Engineer: A lysine on a helix, with its long stalk and charged tip, marks our site on large ribosomal subunit protein uL18 from the Patescibacteria group. The binder is a nanobody, numbered sequentially along its chain.

Target: MNTSTREKKIQRHVRIRAQLHGIASRPRLSVSRSSRYIQVQLIDDDKGVTLLGISDSSLKGKGTKQDRARMLGKKVAEETLKLGVKSVVFDRGGHHYHGRIKALADAARQGGLTF

Starting binder: EVQLVESGGGLVQAGGSLRLSCAASGFTFSNSHMGWYRQAPGKQRVVVASILTNGYIFYANSVKGRFTISRDNAKNTVYLQMNSLKPEDTAVYYCARIALWAGDGGISWGQGTQVTVSS

The predicted pose of the binder on its target:
Amino acid sequence: MNTSTREKKIQRHVRIRAQLHGIASRPRLSVSRSSRYIQVQLIDDDKGVTLLGISDSSLKGKGTKQDRARMLGKKVAEETLKLGVKSVVFDRGGHHYHGRIKALADAARQGGLTF
Amino acid sequence: EVQLVESGGGLVQAGGSLRLSCAASGFTFSNSHMGWYRQAPGKQRVVVASILTNGYIFYANSVKGRFTISRDNAKNTVYLQMNSLKPEDTAVYYCARIALWAGDGGISWGQGTQVTVSS
């Protein structure tokens, strides 16, 4: 049980990360969340570089944490489209697709991103 | 302080060519996405082409195959080679610098250079 279960868990994590791979034309939209702030980055995994980064702390909006997540989603869509990029790979960063993560993702789609 | 100085605009007949240049200073050029935008009279400023730090290049459909964007990181310069020009390409062309992080100033613009294509 121990070794086989651990090996399957490790293989599952490797497979999941391989599916969340960003390239130049379809970069990875990576979400990182702390207790206080939420941040997104567009990443080209082939080149190992960040193309765009935005934190809700840099947006001087008011409201609930979900309101700020919606603002961040709209902002990241605006900035990504300015780069000429419409399609991304959404990476929720291990967080559940609820609350702030869902609010961010919904707003980004409404702003014109495809994922 | 970000400075973007466009040059190379002018009047040209349809079917002709122009090469725009943008000399950049006041930021780390190699860490910035660069682009060309244009604004026709009474219209919104729209992207024409962009070249990202990872080498990705985007062209608007209306210019694809006719325009070529390039950058020279050693000279802090971005170029737009415009071939087979049409009257519809008449606009003020703006060089743009796009910061990687939104808190680092966003998009910065040059003063623009006029391109006029006569039929």

Analyst: Every structure and outcome here is computed, so a prediction rather than an assay decides each verdict. Each round changes the template, the best binder so far.

Engineer: Can Phe58→Leu, in the binder's CDR2 loop, out-bind the template?

Analyst: No, it is predicted to fall short. An aromatic ring gives way to a smaller, branched side chain, but neither binder is placed reliably, so contacts cannot explain the loss.

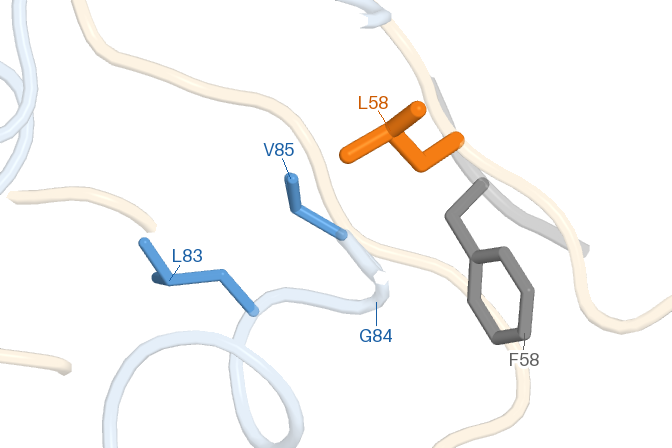
Phe58→Leu, with the old side chain gray, the new one orange, and target Leu83, Gly84 and Val85 blue. Here and below, any dashes link polar atoms that lie close in one sampled model; the text counts only contacts that most of the models share.

Engineer: Does Phe58→Tyr improve binding?

Analyst: No, predicted binding is neither better nor worse. Tyrosine keeps the ring and adds a hydroxyl. The placement remains uncertain, and phenylalanine stays.

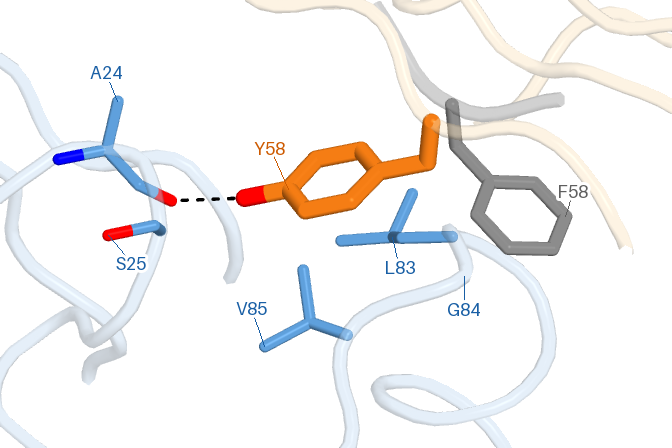
Phe58→Tyr with target Ala24, Ser25 and Leu83 through Val85.

Engineer: How would you tag Asn54→Thr, also in CDR2: better, worse or tie?

Analyst: Worse, as modelled. Threonine trades the amide for a hydroxyl on a branched carbon, though no dependable structure shows why that matters.

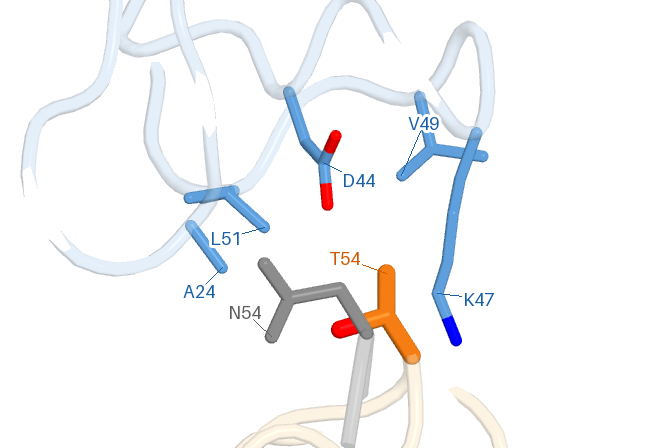
Asn54→Thr with target Asp44, Lys47 and Leu51.

Engineer: Would you anticipate weaker binding from Asn54→Gln with Tyr56→Asn?

Analyst: Yes, weaker binding is expected. CDR2 gains a longer amide and loses a ring. Without a settled pose, neither change can be singled out.

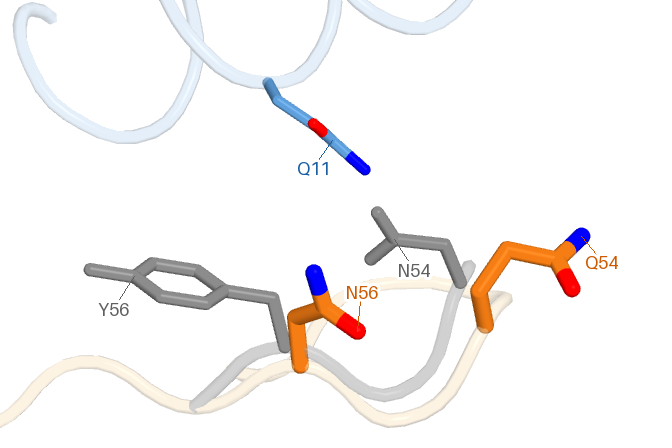
Asn54→Gln and Tyr56→Asn with target Gln11, the old binder overlaid on the new pose.

Engineer: Do Ala99→Ile and Ala102→Ile, in CDR3, make a weaker or stronger partner?

Analyst: Weaker, the prediction suggests. Both add hydrophobic bulk, yet the binder still has no clear place on the target.

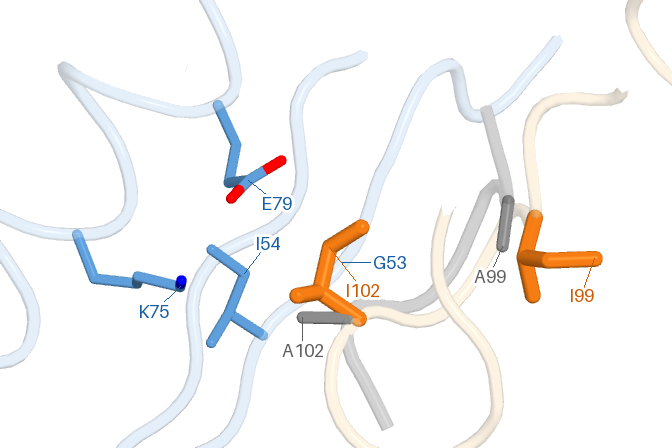
Ala99→Ile and Ala102→Ile with target Gly53, Ile54, Lys75 and Glu79.

Engineer: Would Asn54→Ser count as affinity maturation?

Analyst: No, it erodes predicted affinity. A smaller polar group apparently cannot replace this asparagine either, though its contacts are unresolved.

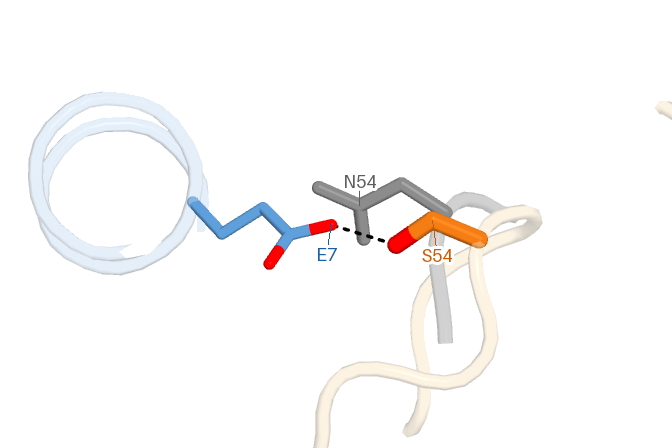
Asn54→Ser with target Glu7, the old binder overlaid on the new pose.

Engineer: Can Asn54→Ser plus Phe58→Tyr out-bind the template?

Analyst: No, the pair is computed to fall short, again without a trustworthy pose. The separate changes point to serine as the likely cause.

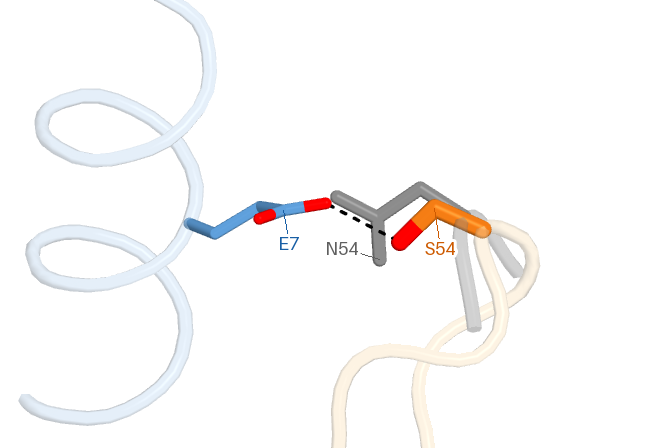
Asn54→Ser in the paired variant with target Glu7, the old binder overlaid on the new pose.

Engineer: Is Ala102→Pro an improvement?

Analyst: Yes, a predicted improvement, and it becomes the template. The binder now has a well-defined pose, with its Pro102 against target Leu52, Ile54 and Glu79. Proline restricts the backbone and offers a compact nonpolar ring, so it may hold CDR3 in a shape that fits between strand and helix.

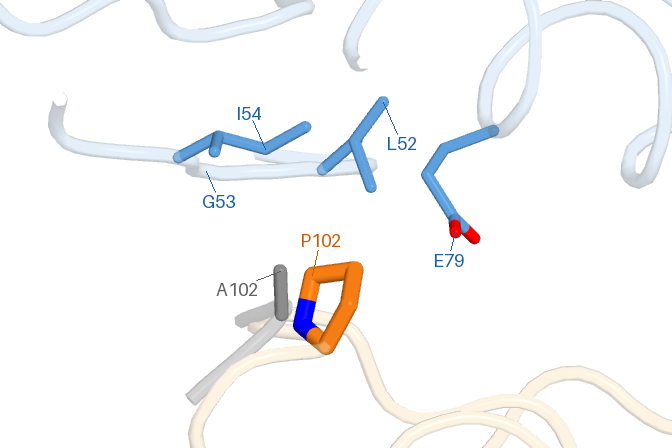
Ala102→Pro with target Leu52, Gly53, Ile54 and Glu79.

Engineer: Better, worse or tie for Leu100→Thr with Ile107→Asp, both in CDR3?

Analyst: Far better in the prediction, and both join the template. Binder Leu100 touches target Leu51 and makes a backbone-to-backbone hydrogen bond with target Gly53. Threonine keeps both and also meets target Thr50 and Leu52, perhaps because it favors an extended backbone suited to lying along a strand.

Binder Ile107 simply rests against target Lys82, whereas aspartate forms a salt bridge with it, albeit near the like charge of target Glu79. Either change, or both, could supply the gain.

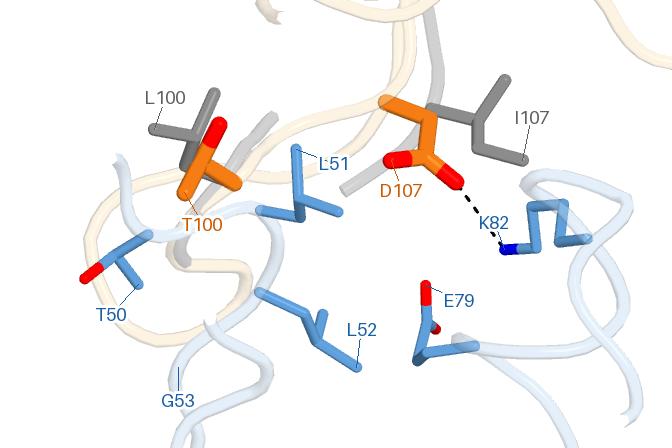
Leu100→Thr and Ile107→Asp with target Thr50 through Gly53, Glu79 and Lys82.

Engineer: Should we anticipate weaker binding from the binder's Leu52→Asp, in CDR2, with Pro102→Ser?

Analyst: Yes, far weaker binding is predicted, and the pose becomes uncertain. In the template, binder Leu52 lies against target Leu83, and the proline touches both strand and helix. Burying a charge or loosening CDR3 could each hurt, and this round cannot separate them.

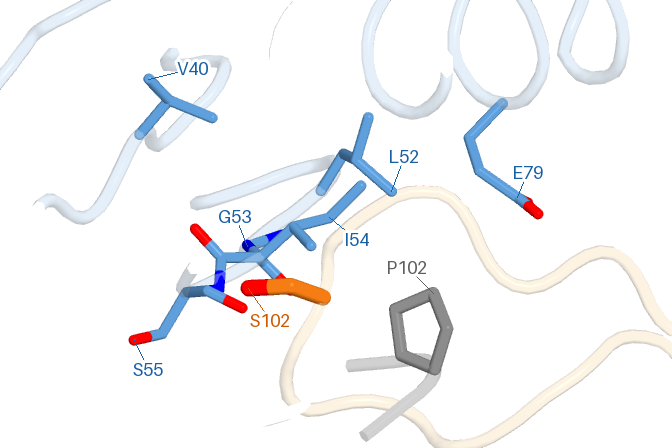
Pro102→Ser with target Leu52, Ile54 and Glu79, the variant overlaid on the template's pose.

Engineer: Does Asn54→Arg make a weaker or stronger partner?

Analyst: Weaker, as modelled. Binder Asn54 hydrogen-bonds to target Asp44, has a backbone hydrogen bond with target Lys47, and nestles against that lysine and target Leu51. Arginine bonds to the lysine's backbone and touches target Lys47 and Val49, but loses Asp44 and Leu51. Despite its complementary charge, it seems too long to engage the aspartate.

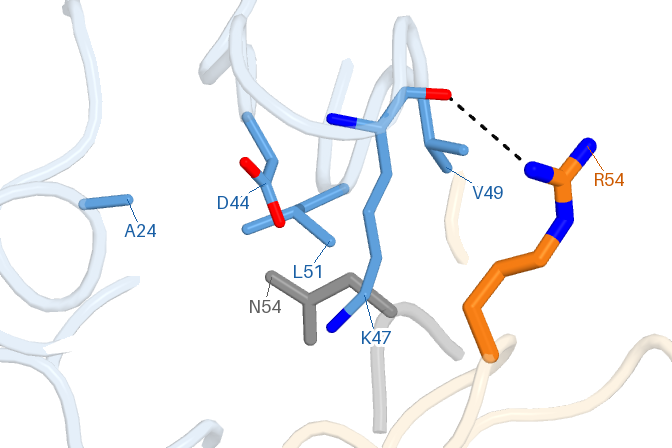
Asn54→Arg with target Asp44, Lys47, Val49 and Leu51.

Engineer: Would the binder's Leu52→Phe mature affinity?

Analyst: No, computed affinity erodes sharply. Leucine fits against target Leu83, while the phenylalanine variant cannot be placed reliably. The larger, rigid ring may crowd that spot.

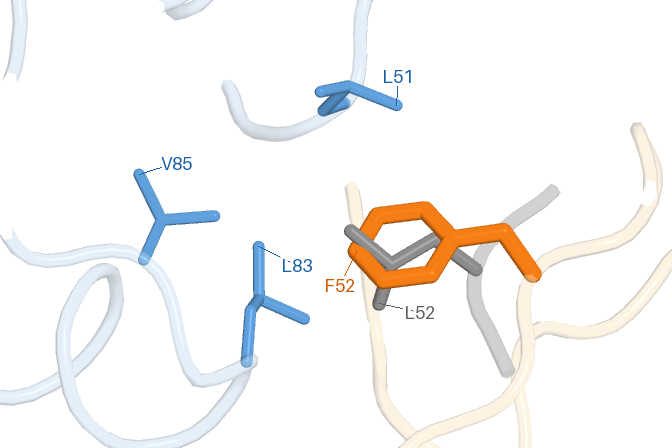
Leu52→Phe with target Leu51, Leu83 and Val85, the variant overlaid on the template's pose.

Engineer: Can Phe58→His out-bind the template?

Analyst: Yes, it is predicted to, and histidine is carried forward. Phenylalanine leans on target Gly84, and histidine keeps that contact while adding a hydrogen bond to the glycine's backbone. Glycine leaves its backbone accessible, which plausibly rewards a ring with a well-placed nitrogen. Leucine has neither feature, and tyrosine's hydroxyl lies farther out, though those rounds use an earlier template.

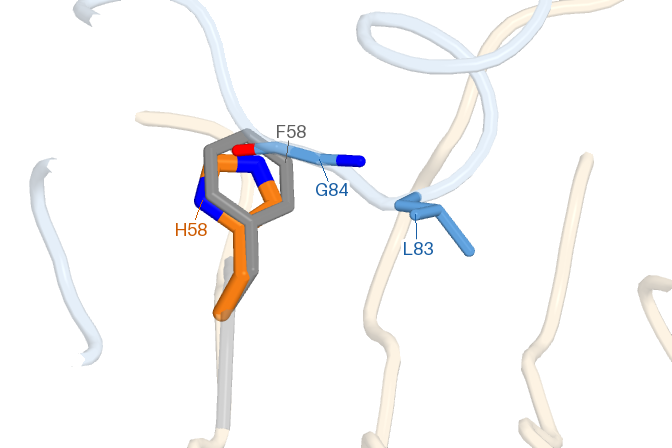
Phe58→His with target Leu83 and Gly84.

Engineer: Does Tyr56→Arg with Asp107→Pro represent an improvement?

Analyst: No, a large predicted regression, with no dependable pose. The template's Tyr56 covers target Ala24 and Ser25, and its Asp107 pairs with target Lys82. Losing the ring, losing the salt bridge or constraining CDR3 here could each contribute.

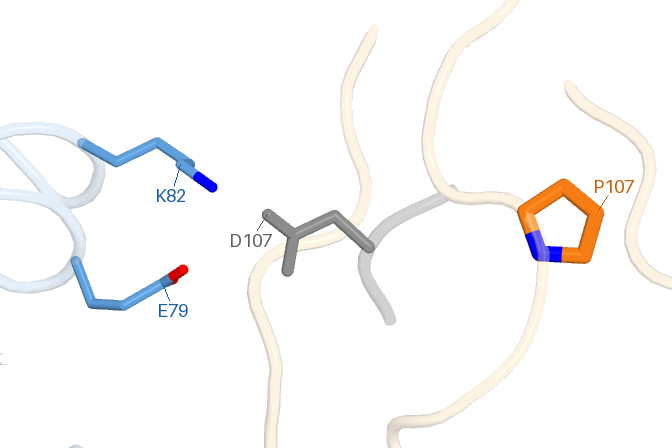
Asp107→Pro with target Glu79 and Lys82, the variant overlaid on the template's pose.

Engineer: With His58 in the binder, is Leu52→Phe better, worse or a tie?

Analyst: Far worse again, by prediction. The leucine's contact with target Leu83 gives way to an uncertain placement, so histidine does not appear to rescue the bulkier residue.

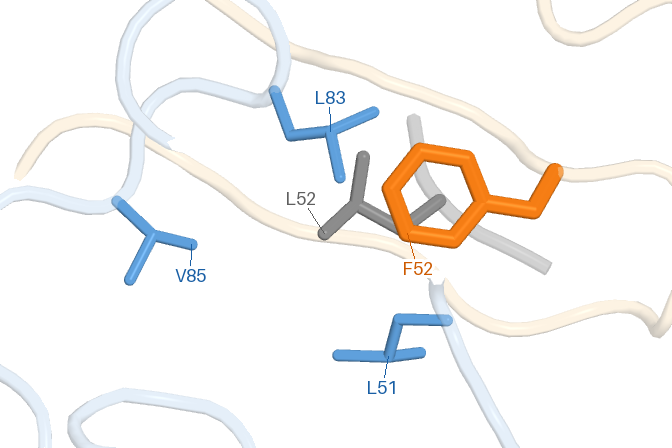
Leu52→Phe with target Leu51, Leu83 and Val85.

Engineer: Would you expect Ile98→Asn, in CDR3, to bind less well?

Analyst: Yes, much weaker binding is expected. Isoleucine sits against target Lys82 and Leu83, while asparagine leaves the pose unresolved. A polar amide is probably a poor match for the leucine and the lysine's hydrocarbon stalk.

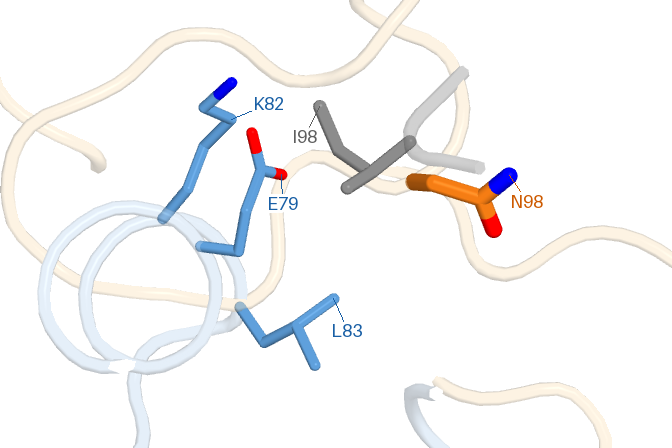
Ile98→Asn with target Glu79, Lys82 and Leu83, the variant overlaid on the template's pose.

Engineer: Is the binder with Leu52→Val a weaker or stronger partner?

Analyst: Far weaker, the prediction indicates. Valine touches target Leu51 instead of Leu83. Nearby, binder Asn54 trades its packing against target Lys47 for Ala24, and binder Tyr56 picks up target Val85. Valine seems too short to reach the helix, which, alongside phenylalanine's result, suggests that shape matters as well as hydrophobicity.

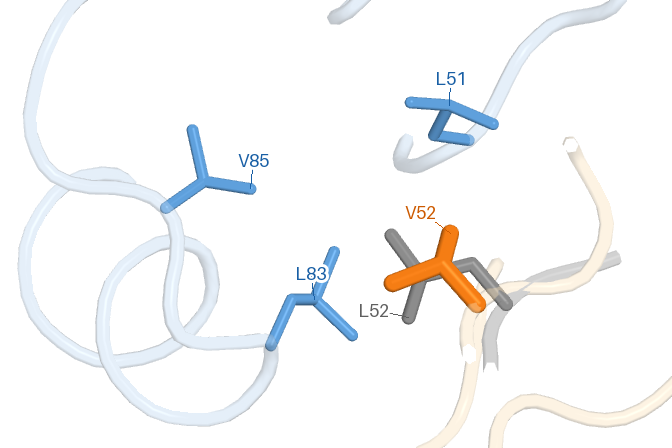
Leu52→Val with target Leu51, Leu83 and Val85.

Engineer: Which design is best overall?

Analyst: The one carrying Phe58→His, Leu100→Thr, Ala102→Pro and Ile107→Asp. It is predicted to bind far better than the start, with a confidently modelled interface.

Final binder: EVQLVESGGGLVQAGGSLRLSCAASGFTFSNSHMGWYRQAPGKQRVVVASILTNGYIHYANSVKGRFTISRDNAKNTVYLQMNSLKPEDTAVYYCARIATWPGDGGDSWGQGTQVTVSS

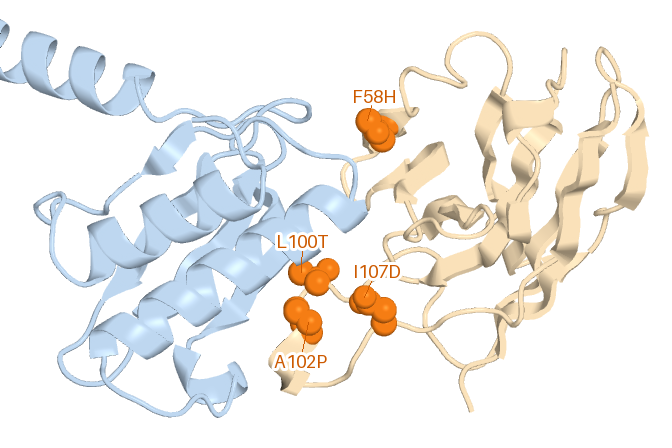
The final complex, with the target pale blue, the binder pale orange and the changed side chains as orange spheres.

Engineer: What does this target want from a binder?

Analyst: Around target Lys82 and Leu83, the predictions favor closely fitted aliphatic side chains, binder Leu52 and Ile98. Hydrogen bonds to the target's backbone surround them: binder His58 reaches Gly84, while the unvaried binder residues His33, Tyr37 and Ser50 reach Leu51, Lys82 and Leu83, respectively.

In CDR2, they favor the short amide of Asn54 facing target Asp44, with binder Tyr56 over target Ala24 and Ser25. In CDR3, they favor a rigid Pro102 and, as a pair, Thr100 along the target's strand and Asp107 opposite its Lys82. Binder Trp101, also unvaried, lies against target Gln39, Gln41 and Gly53.

On the binder, the predictions argue against resizing Leu52, replacing Asn54, making Ile98 polar or giving up the ring at position 58.